# Substitutions in an antibody Fv modelled against ribosomal protein uL18

Target, large ribosomal subunit protein uL18 from a Chlamydiota bacterium: MSHKKYSLKEKRAMRVRSKIKAGTTRPRLSLHRSNKHLYAQIIDDAQGVTLVGLSSSSFEGATKSEIAANFGKAFAAKVAEKKIDEVVFDRGSSKFHGRVKAFADSARESGLKF

Starting antibody Fv: VH: EVQLVESGGGLVQPGGSLRLSCAASGFTFSGRRMSWVRQAPGKGLEWVSVIYSDGDTYYADSVKGRFTISRHNSKNTLYLQMNSLRAEDTAVYYCARGVRAFDVWGQGTTVTVSS VL: DIVMTQSPSFLSASVGDRVTITCRASQGISFLLAWYQQKPGKAPKLLIYAASKLESGVPSRFSGSGSGTEFTLTISSLQPEDFATYYCQQSKGLETFTFGQGTKLEIK

In silico complex, binder last:
Amino acid sequence: MSHKKYSLKEKRAMRVRSKIKAGTTRPRLSLHRSNKHLYAQIIDDAQGVTLVGLSSSSFEGATKSEIAANFGKAFAAKVAEKKIDEVVFDRGSSKFHGRVKAFADSARESGLKF
Amino acid sequence: EVQLVESGGGLVQPGGSLRLSCAASGFTFSGRRMSWVRQAPGKGLEWVSVIYSDGDTYYADSVKGRFTISRHNSKNTLYLQMNSLRAEDTAVYYCARGVRAFDVWGQGTTVTVSS
Amino acid sequence: DIVMTQSPSFLSASVGDRVTITCRASQGISFLLAWYQQKPGKAPKLLIYAASKLESGVPSRFSGSGSGTEFTLTISSLQPEDFATYYCQQSKGLETFTFGQGTKLEIK
């Protein structure tokens, strides 16, 4: 494969994922952000399966941050149903602020450790 | 079969020290958070301490500064170092897996602090 | 700390009865509540987690409900093996995890 230039966003995601995969036994919380929605998954990288997956598309709130917080609480509830308590957070290329921070803070407040 | 087995309990004088051990089997120990929970004679359950898979630790106020939780992942063993023991630390000490739900418990080991 | 208060502390009931035990939290804990059964001389056994989810191997006569600050454990038809002490436990946050004081369920 020829070397293709990767965007700054793609390069950041590669570095984060590479760091996360080294030597961990915890499931990975993968968070993907689009302009309108967040998509969250719990992934068992050792077995290559998704244990939990949820989209923010059905959640409501006065602001995008409120939607993200309500989503984070609901996501943590689904994760708790699977008895998963500790994960490694993979926000991809997204920076830790705005909707990503609102999601993460809400999930942590709801008992998910990362 | 998932199993937790505590050991190291006994009779100790006030101000003394004791180290409890918990041997784990039947699951991936290094990936699970672990707790100690105690029960004084005729009393209810009291959470004592937790250690997370990343090594973070937290303690109940009643034991903070006196007790230290630790783990040795390659030995599948959880520890509780108890220093400056007091009569009110007399209890059965349980090793338990989890924190949002303690889904596996040991049989307990008895610590008696008495002169 | 979040204080967990169970009601009642003691309950006397007959086989076949419907039994309800209440657990109240001093502040909101969302769904982060578990219920345990303990028989004399034995370790506690998990019954319910995440407020309403039945642990594998636990009989379906046990159920849990509630969120926020008030939670219930219900035994729909009491059996002889259900006479025990019951505890609730909160797990909000990452740093402390407190139990209720317990409810002793005795044969009437």
């Amino acid at each position: 494969m020829s070397h293709k230039k990767y965007s700054l966003k793609e390069k950041r995601a590669m570095r984060v994922r590479s760091k996360i995969k080294a030597g961990t036994t915890r499931p990975r919380l993968s968070l993907h952000r689009s302009n309108k929605h967040l998509y969250a998954q719990i992934i068992d990288d050792a077995q290559g399966v998704t244990l939990v997956g949820l989209s923010s598309s059905s959640f409501e709130g006065a602001t995008k941050s409120e939607i993200a917080a309500n989503f984070g609480k609901a996501f943590a509830a689904k994760v708790a149903e699977k008895k998963i308590d500790e994960v490694v957070f993979d926000r991809g290329s997204s920076k830790f602020h705005g909707r990503v921070k609102a999601f993460a803070d809400s999930a942590r407040e709801s008992g998910l450790k990362f | 079969e998932v199993q937790l087995v505590e050991s190291g309990g006994g009779l100790v004088q006030p101000g003394g020290s004791l180290r409890l051990s918990c041997a784990a089997s039947g699951f991936t120990f290094s990936g699970r958070r672990m707790s100690w929970v105690r029960q004084a004679p005729g009393k209810g359950l009291e959470w004592v301490s937790v250690i997370y898979s990343d090594g973070d630790t937290y303690y109940a106020d009643s034991v903070k500064g006196r007790f230290t939780i630790s783990r040795h992942n390659s030995k599948n063993t959880l520890y509780l170092q108890m220093n400056s023991l007091r009569a009110e630390d007399t209890a059965v000490y349980y090793c338990a897996r989890g924190v949002r739900a303690f889904d596996v418990w040991g049989q307990g080991t008895t610590v008696t602090v008495s002169s | 700390d979040i204080v967990m208060t169970q009601s009642p502390s003691f309950l006397s009931a007959s086989v076949g009865d419907r039994v309800t035990i209440t657990c109240r939290a001093s502040q909101g804990i969302s769904f982060l509540l578990a219920w345990y059964q303990q028989k004399p001389g034995k370790a506690p056994k998990l019954l319910i987690y995440a407020a309403s989810k039945l642990e594998s191997g636990v009989p379906s006569r046990f159920s849990g409900s509630g969120s926020g600050t008030e939670f219930t454990l219900t035994i729909s038809s009491l059996q002889p093996e259900d006479f025990a002490t019951y505890y609730c436990q909160q797990s909000k946050g990452l740093e402390t995890f407190t139990f209720g004081q317990g409810t002793k369920l005795e044969i009437k």

The site included two helical stretches of the target, around A77 and E109, and the loops bearing T25 and R26, K83 to E86, and G111 to K113. In the starting design, the heavy chain mainly faced the loops, including the acidic pair D85 and E86. The light chain lay along the helices and reached K83 and K113.

Every structure and outcome here was predicted, and none rests on a binding measurement. Antibody residues are marked heavy or light, and unmarked residues belong to the target. Numbering is sequential along each chain and follows no antibody scheme.

## Design 1: heavy D56P

Heavy D56, in CDR-H2, lay against K113 and formed a salt bridge with it. With proline there, the design ranked worse than the start, which was kept. The complex could not be modelled with confidence. Proline removes the charge and restricts the backbone, and either change could have hurt.

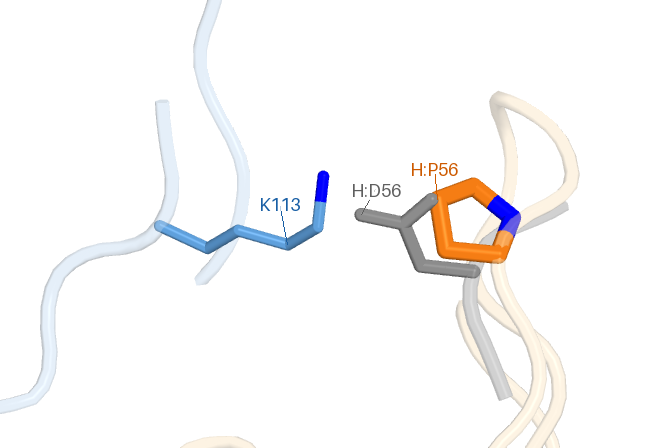
Heavy D56P beside K113, with the old side chain in gray, the new one in orange and target residues in blue. In every panel, a dashed line is a polar contact in that particular model; some don't hold up in repeat predictions, and the text doesn't count them.

## Design 2: heavy G31Y and heavy R100Q

Heavy G31, in CDR-H1, only grazed T25. Heavy R100, in CDR-H3, contacted A80, D85 and G111, with a salt bridge to D85 and a hydrogen bond to the I84 backbone. Together, the substitutions gave a predicted gain, and both were carried forward.

Heavy Y31 rested on T25 and hydrogen-bonded to its backbone, heavy Q100 bonded to the G111 backbone, and light F31 reached A76. The tyrosine may have filled unused space, but neither substitution could be credited separately.

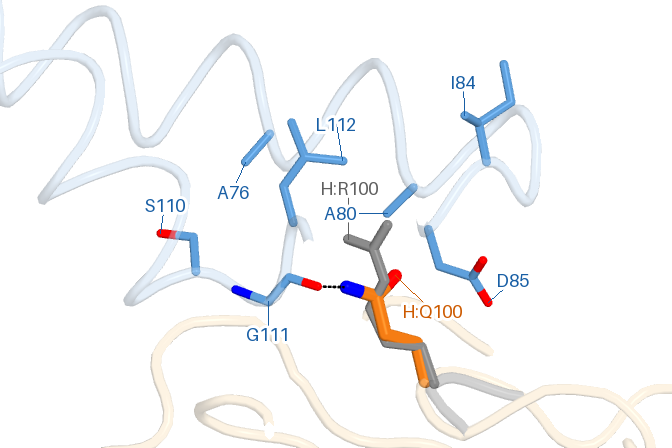
Heavy R100Q with nearby target residues, including A80, I84, D85 and G111.

## Design 3: light L94R

Light L94, in CDR-L3, leaned on K113. The arginine variant scored far below the best design so far and had no reliable placement on the target. A positive charge beside the lysine, in place of a compact hydrophobic group, was a plausible cause.

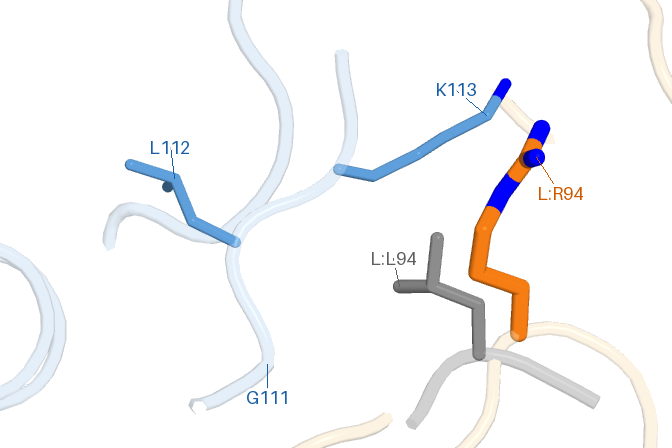
Light L94R beside G111, L112 and K113.

## Design 4: light K92F

Light K92, also in CDR-L3, touched E109. Changing it to phenylalanine brought a large predicted loss and left the binding mode uncertain. Although the lysine had formed no salt bridge, its charge and flexibility probably suited this acidic neighbour better than a rigid ring did.

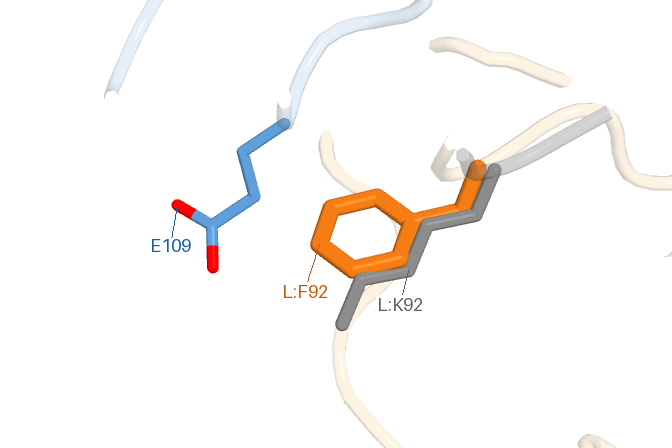
Light K92F next to E109.

## Design 5: light L94G

This substitution removed the light L94 side chain that lay against K113. The design came out far behind in the prediction, without a dependable model of the complex. Glycine adds no charge, so repulsion could not explain both results at this position. Loss of the leucine's hydrophobic contact could.

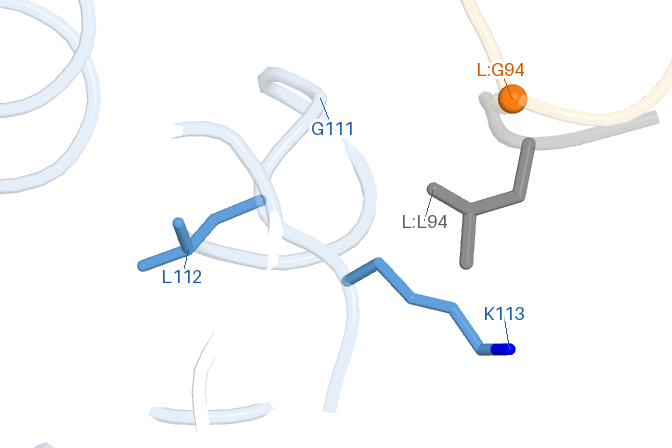
Light L94G with target residues G111, L112 and K113.

## Design 6: heavy D103W and light F31S

Heavy D103, in CDR-H3, made a salt bridge with K83, while light F31, in CDR-L1, covered A76, A77 and S110. The double substitution ranked far worse than the best design so far, and its position on the target was unresolved. It removed both a charge pair and an aromatic cover for the helices, so the blame could not be divided.

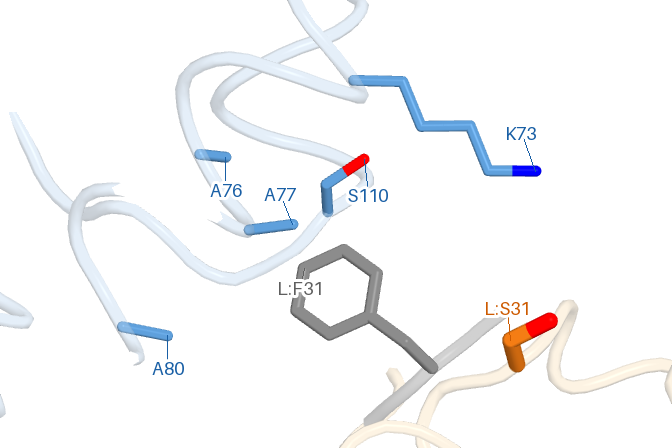
Light F31S facing K73, A76, A77, A80 and S110.

## Design 7: heavy Y52I

Heavy Y52, in CDR-H2, lay across E86 and K113. Isoleucine produced a large predicted loss, with no trustworthy arrangement of the complex. A tyrosine ring offers a broad face to the carbon stems of such long side chains, which the shorter, branched isoleucine probably could not match.

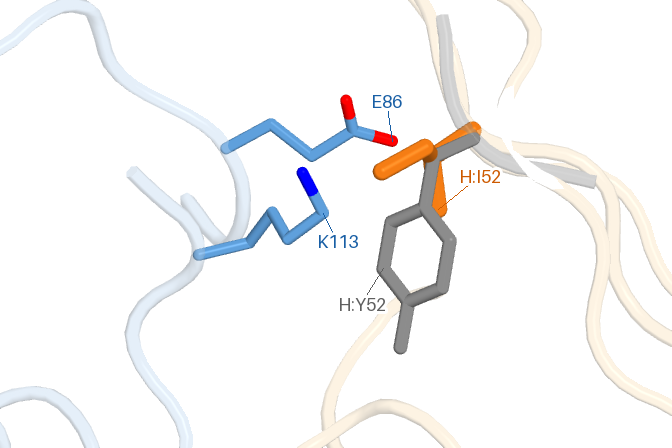
Heavy Y52I laid onto the earlier design's pose, with E86 and K113.

## Design 8: heavy D56W and light F31D

Heavy D56 was paired with K113, and light F31 sat over A76, A77 and S110. With tryptophan and aspartate in their places, the design scored far below the best design so far. No convincing pose emerged. Losing the salt bridge and putting a charge against the alanines were both plausible costs, but they were not separated here.

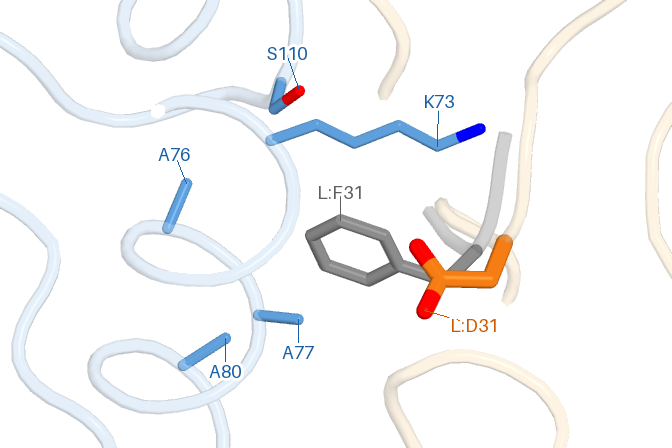
Light F31D laid onto the earlier design's pose, near A76, A77, A80 and S110.

## Design 9: heavy S53N

Heavy S53, in CDR-H2, touched R26 and hydrogen-bonded to E86 through both its side chain and its backbone. The asparagine variant came out behind in the prediction.

Heavy N53 kept the backbone bond to E86 and added one to the T25 backbone, but lost the side-chain bond to E86. Heavy R33 lost hydrogen bonds to D85 and E86, and light F31 left S110, while some contacts formed elsewhere. These wider shifts may have outweighed the additions.

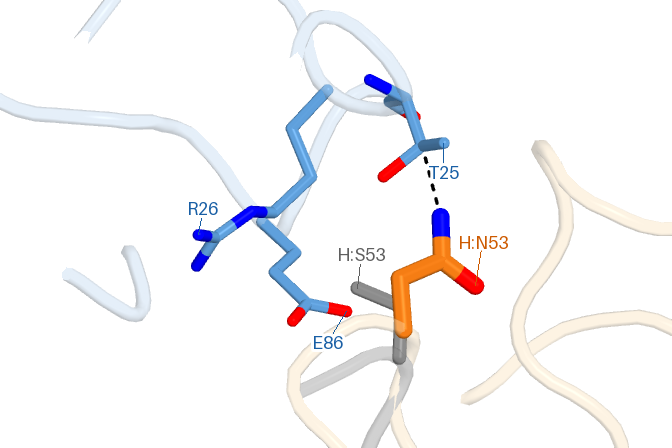
Heavy S53N among T25, R26 and E86.

## Design 10: light K53F

Light K53, in CDR-L2, lay against E81 and formed a salt bridge with it. Phenylalanine ranked about level with the best design so far and was not adopted. The ring maintained contact with E81, while light K92 lost touch with E109 and heavy R33 lost a backbone bond to E86. The E81 salt bridge therefore seemed replaceable by simple contact.

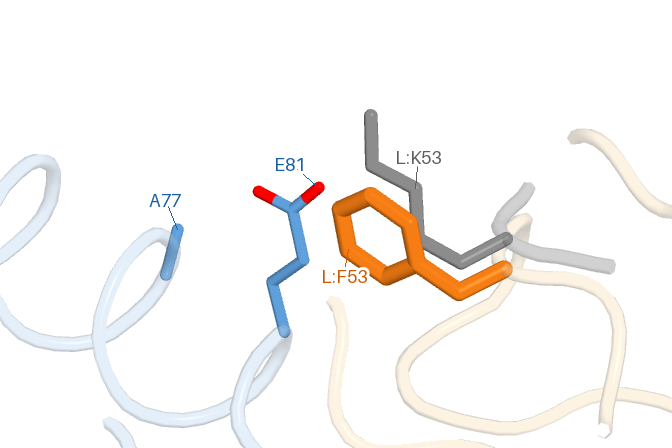
Light K53F beside A77 and E81.

## Design 11: light G93D

Light G93, in CDR-L3, made only faint contact with R108, E109 and G111. Aspartate led to a predicted loss, and the complex was too uncertain to interpret. Despite the nearby arginine, an acid might have been repelled by E109, or the loop might have needed glycine's small size and flexibility.

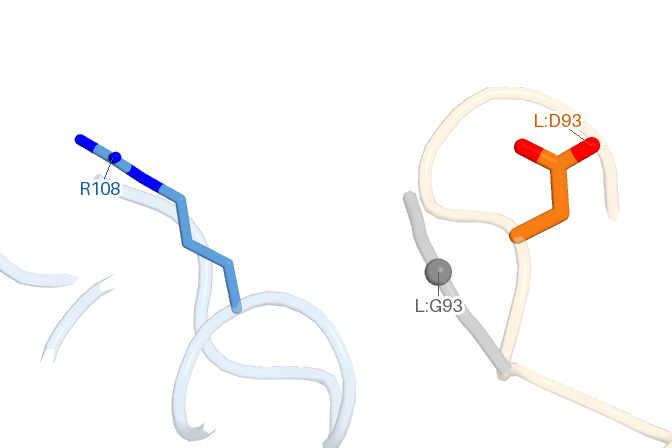
Light G93D near R108.

## Design 12: light L94I

Light L94, the leucine against K113, was exchanged for its isomer. The design scored about the same as the best design so far, so leucine stayed. Light I94 still contacted K113, and light L32 gained G111 amid a few other shifts. Taken with arginine and glycine, this suggested a need for an aliphatic side chain of about this size, with some freedom in branching.

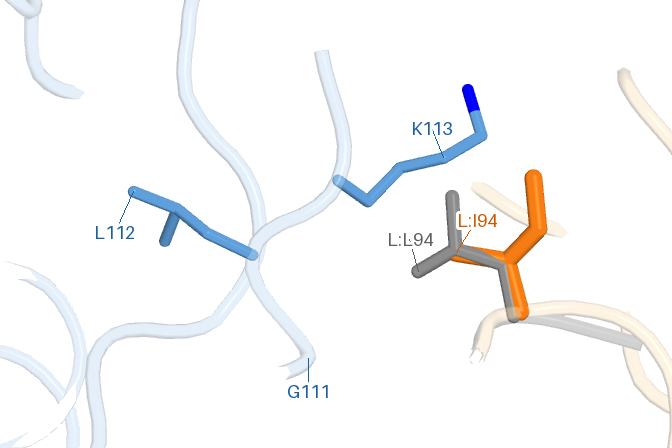
Light L94I alongside G111, L112 and K113.

## Design 13: light F31L

Light F31, over A76, A77 and S110, was now changed alone. With leucine, the design ranked far worse and could not be placed reliably. Hydrophobicity by itself was apparently insufficient. Small helix residues leave a shallow surface that suits a flat ring, an explanation also consistent with the paired designs carrying serine or aspartate here.

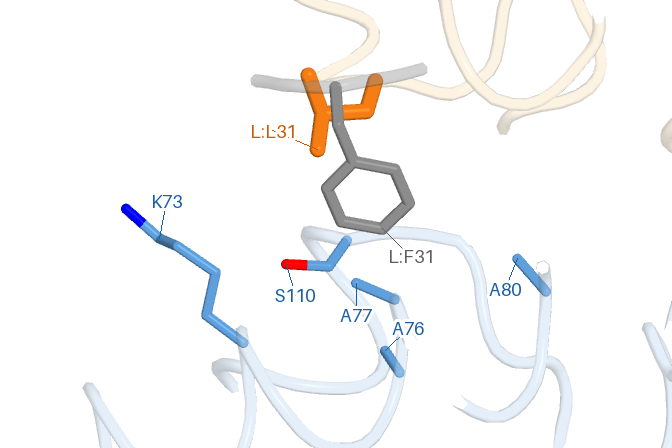
Light F31L opposite K73, A76, A77, A80 and S110.

## Design 14: heavy G98K

Heavy G98, in CDR-H3, was at the edge of contact with D85. The lysine variant came out ahead in the prediction and became the best design so far.

Heavy K98 itself still only brushed D85. Heavy V99 gained contact with K83 and heavy Q100 with A80. Meanwhile, heavy D103 lost its K83 salt bridge, light F31 left A76, and light Y49 lost its bond to the E81 backbone. The contacts did not clearly explain the gain, though a repositioned loop or longer-range attraction to D85 might have helped.

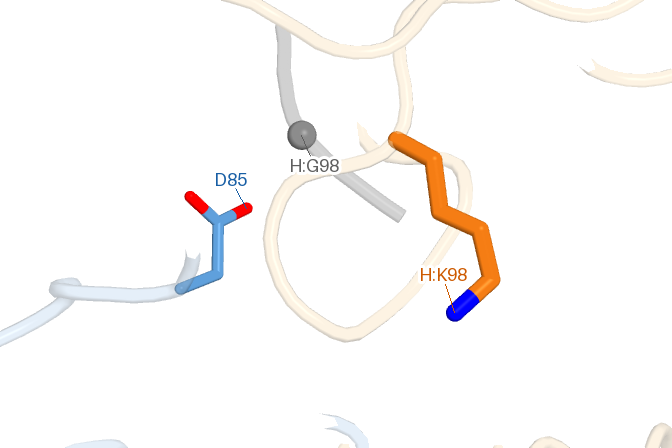
Heavy G98K near D85.

## Design 15: heavy R33G

Heavy R33, in CDR-H1, formed salt bridges with D85 and E86 and hydrogen bonds to the backbones of D85 and G111. Replacing it with glycine gave a predicted gain, which was carried forward.

Heavy G33 made a backbone hydrogen bond to E86, and heavy K98 now formed a salt bridge with D85, while heavy R32 lost its own. Heavy D103 recovered its pairing with K83, and light F31 regained A76. Removing the arginine probably relieved crowding among positive side chains and let the lysine engage. The benefit may thus have depended on heavy K98 being present.

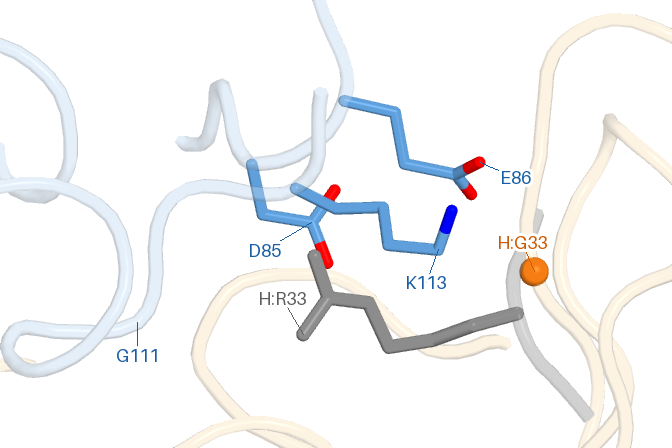
Heavy R33G with D85, E86, G111 and K113.

## Design 16: heavy Y31K

Heavy Y31 rested on T25. Lysine brought no clear predicted gain or loss, and the tyrosine was retained. Heavy K31 touched T25 as well, suggesting that this position needed reach more than an aromatic ring.

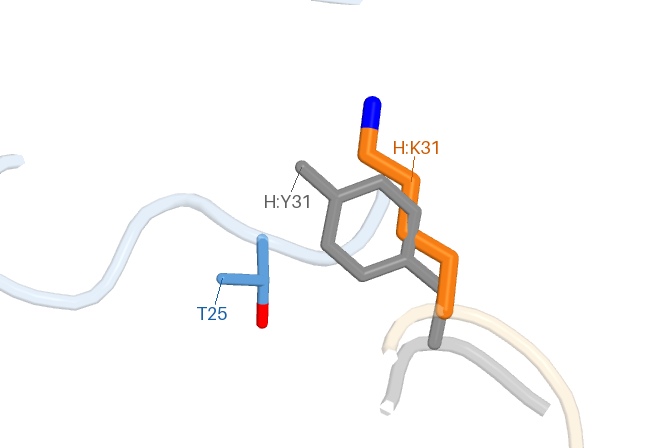
Heavy Y31K next to T25.

## Design 17: heavy S53R

Heavy S53 still held E86 through side-chain and backbone hydrogen bonds. The arginine variant ranked alongside the best design so far and was set aside.

Heavy R53 kept the backbone bond, contacted R26 and E86, and bonded to the T24 backbone, while heavy G33 lost its bond to E86. Both arginine and asparagine gave up the serine's side-chain bond, so that loss alone could not explain their different outcomes. Arginine's longer reach may have compensated better.

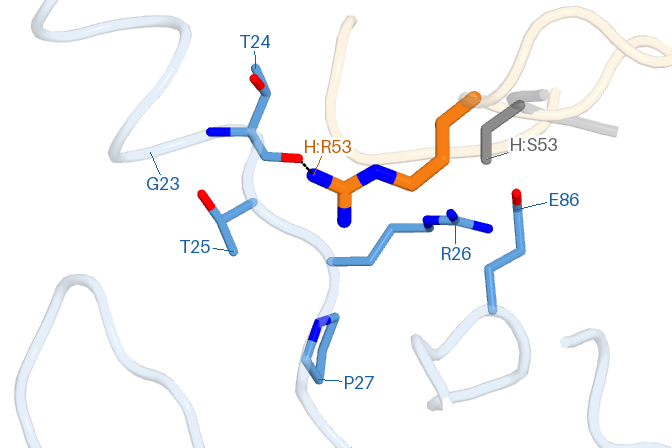
Heavy S53R near T24, T25, R26 and E86.

## Design 18: heavy Q100M and light K53Y

Heavy Q100 touched A80, and light K53 made its salt bridge with E81. The combination scored above the best design so far, and both substitutions were kept.

Heavy M100 contacted A80, K83 and D85 and made a backbone hydrogen bond to D85. Light Y53 lay against E81. Heavy Y31 gained a hydrogen bond to T25, while heavy R32 lost one to the K83 backbone, light Y49 left E81, and heavy R97 came close to the like-charged K83. Methionine's flexible, nonpolar chain may have fitted the surface better, but its effect was not isolated from the tyrosine's.

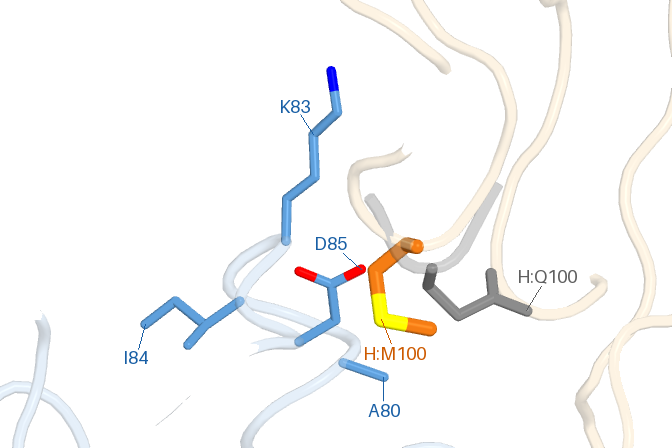
Heavy Q100M among A80, K83, I84 and D85.

## The final design

Sequence of the best design overall: VH: EVQLVESGGGLVQPGGSLRLSCAASGFTFSYRGMSWVRQAPGKGLEWVSVIYSDGDTYYADSVKGRFTISRHNSKNTLYLQMNSLRAEDTAVYYCARKVMAFDVWGQGTTVTVSS VL: DIVMTQSPSFLSASVGDRVTITCRASQGISFLLAWYQQKPGKAPKLLIYAASYLESGVPSRFSGSGSGTEFTLTISSLQPEDFATYYCQQSKGLETFTFGQGTKLEIK

This was design 18, which differed from the start by heavy G31Y, R33G, G98K and R100M, and light K53Y. It ranked far better than the starting design, and its interface was predicted with confidence.

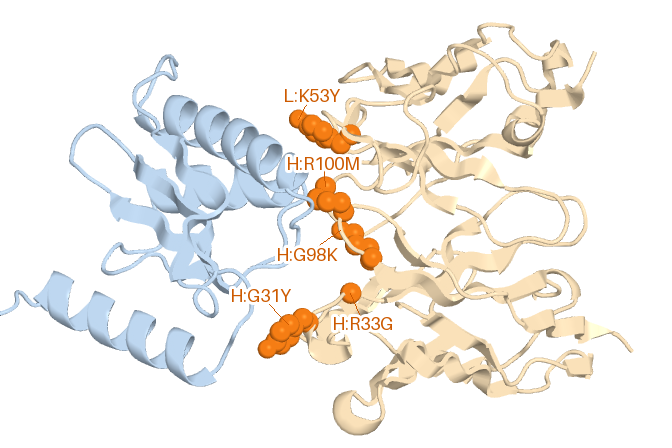
The whole final complex, with the target in pale blue, the binder in pale orange and the side chains that differ from the start as orange spheres.

## What the predictions favored for this target

The predictions favored an aromatic ring at light F31 over the alanine-rich helix face and S110, and another at heavy Y52 across E86 and K113. They also favored a medium-sized aliphatic residue at light L94 beside K113, and lysine over phenylalanine at light K92 next to E109.

Complementary charges lined the loops in the final model. Heavy D54 and D56 met K113, heavy D103 and light E55 met K83, and heavy K98 met D85, with glycine at heavy position 33 apparently leaving it room. Heavy S53 hydrogen-bonded to E86, and heavy M100 supplied nonpolar contact around A80, although it was tested only in a pair. Heavy position 31 near T25 and light position 53 near E81 each accepted either lysine or an aromatic residue.

The changes to avoid, according to the predictions, were aliphatic replacements for the rings at light F31 and heavy Y52, arginine or glycine at light L94, aspartate at light G93, proline at heavy D56 and asparagine at heavy S53. Around D85 and E86, the predictions favored a well-placed positive charge with room to reach its partner over a crowded cluster of them.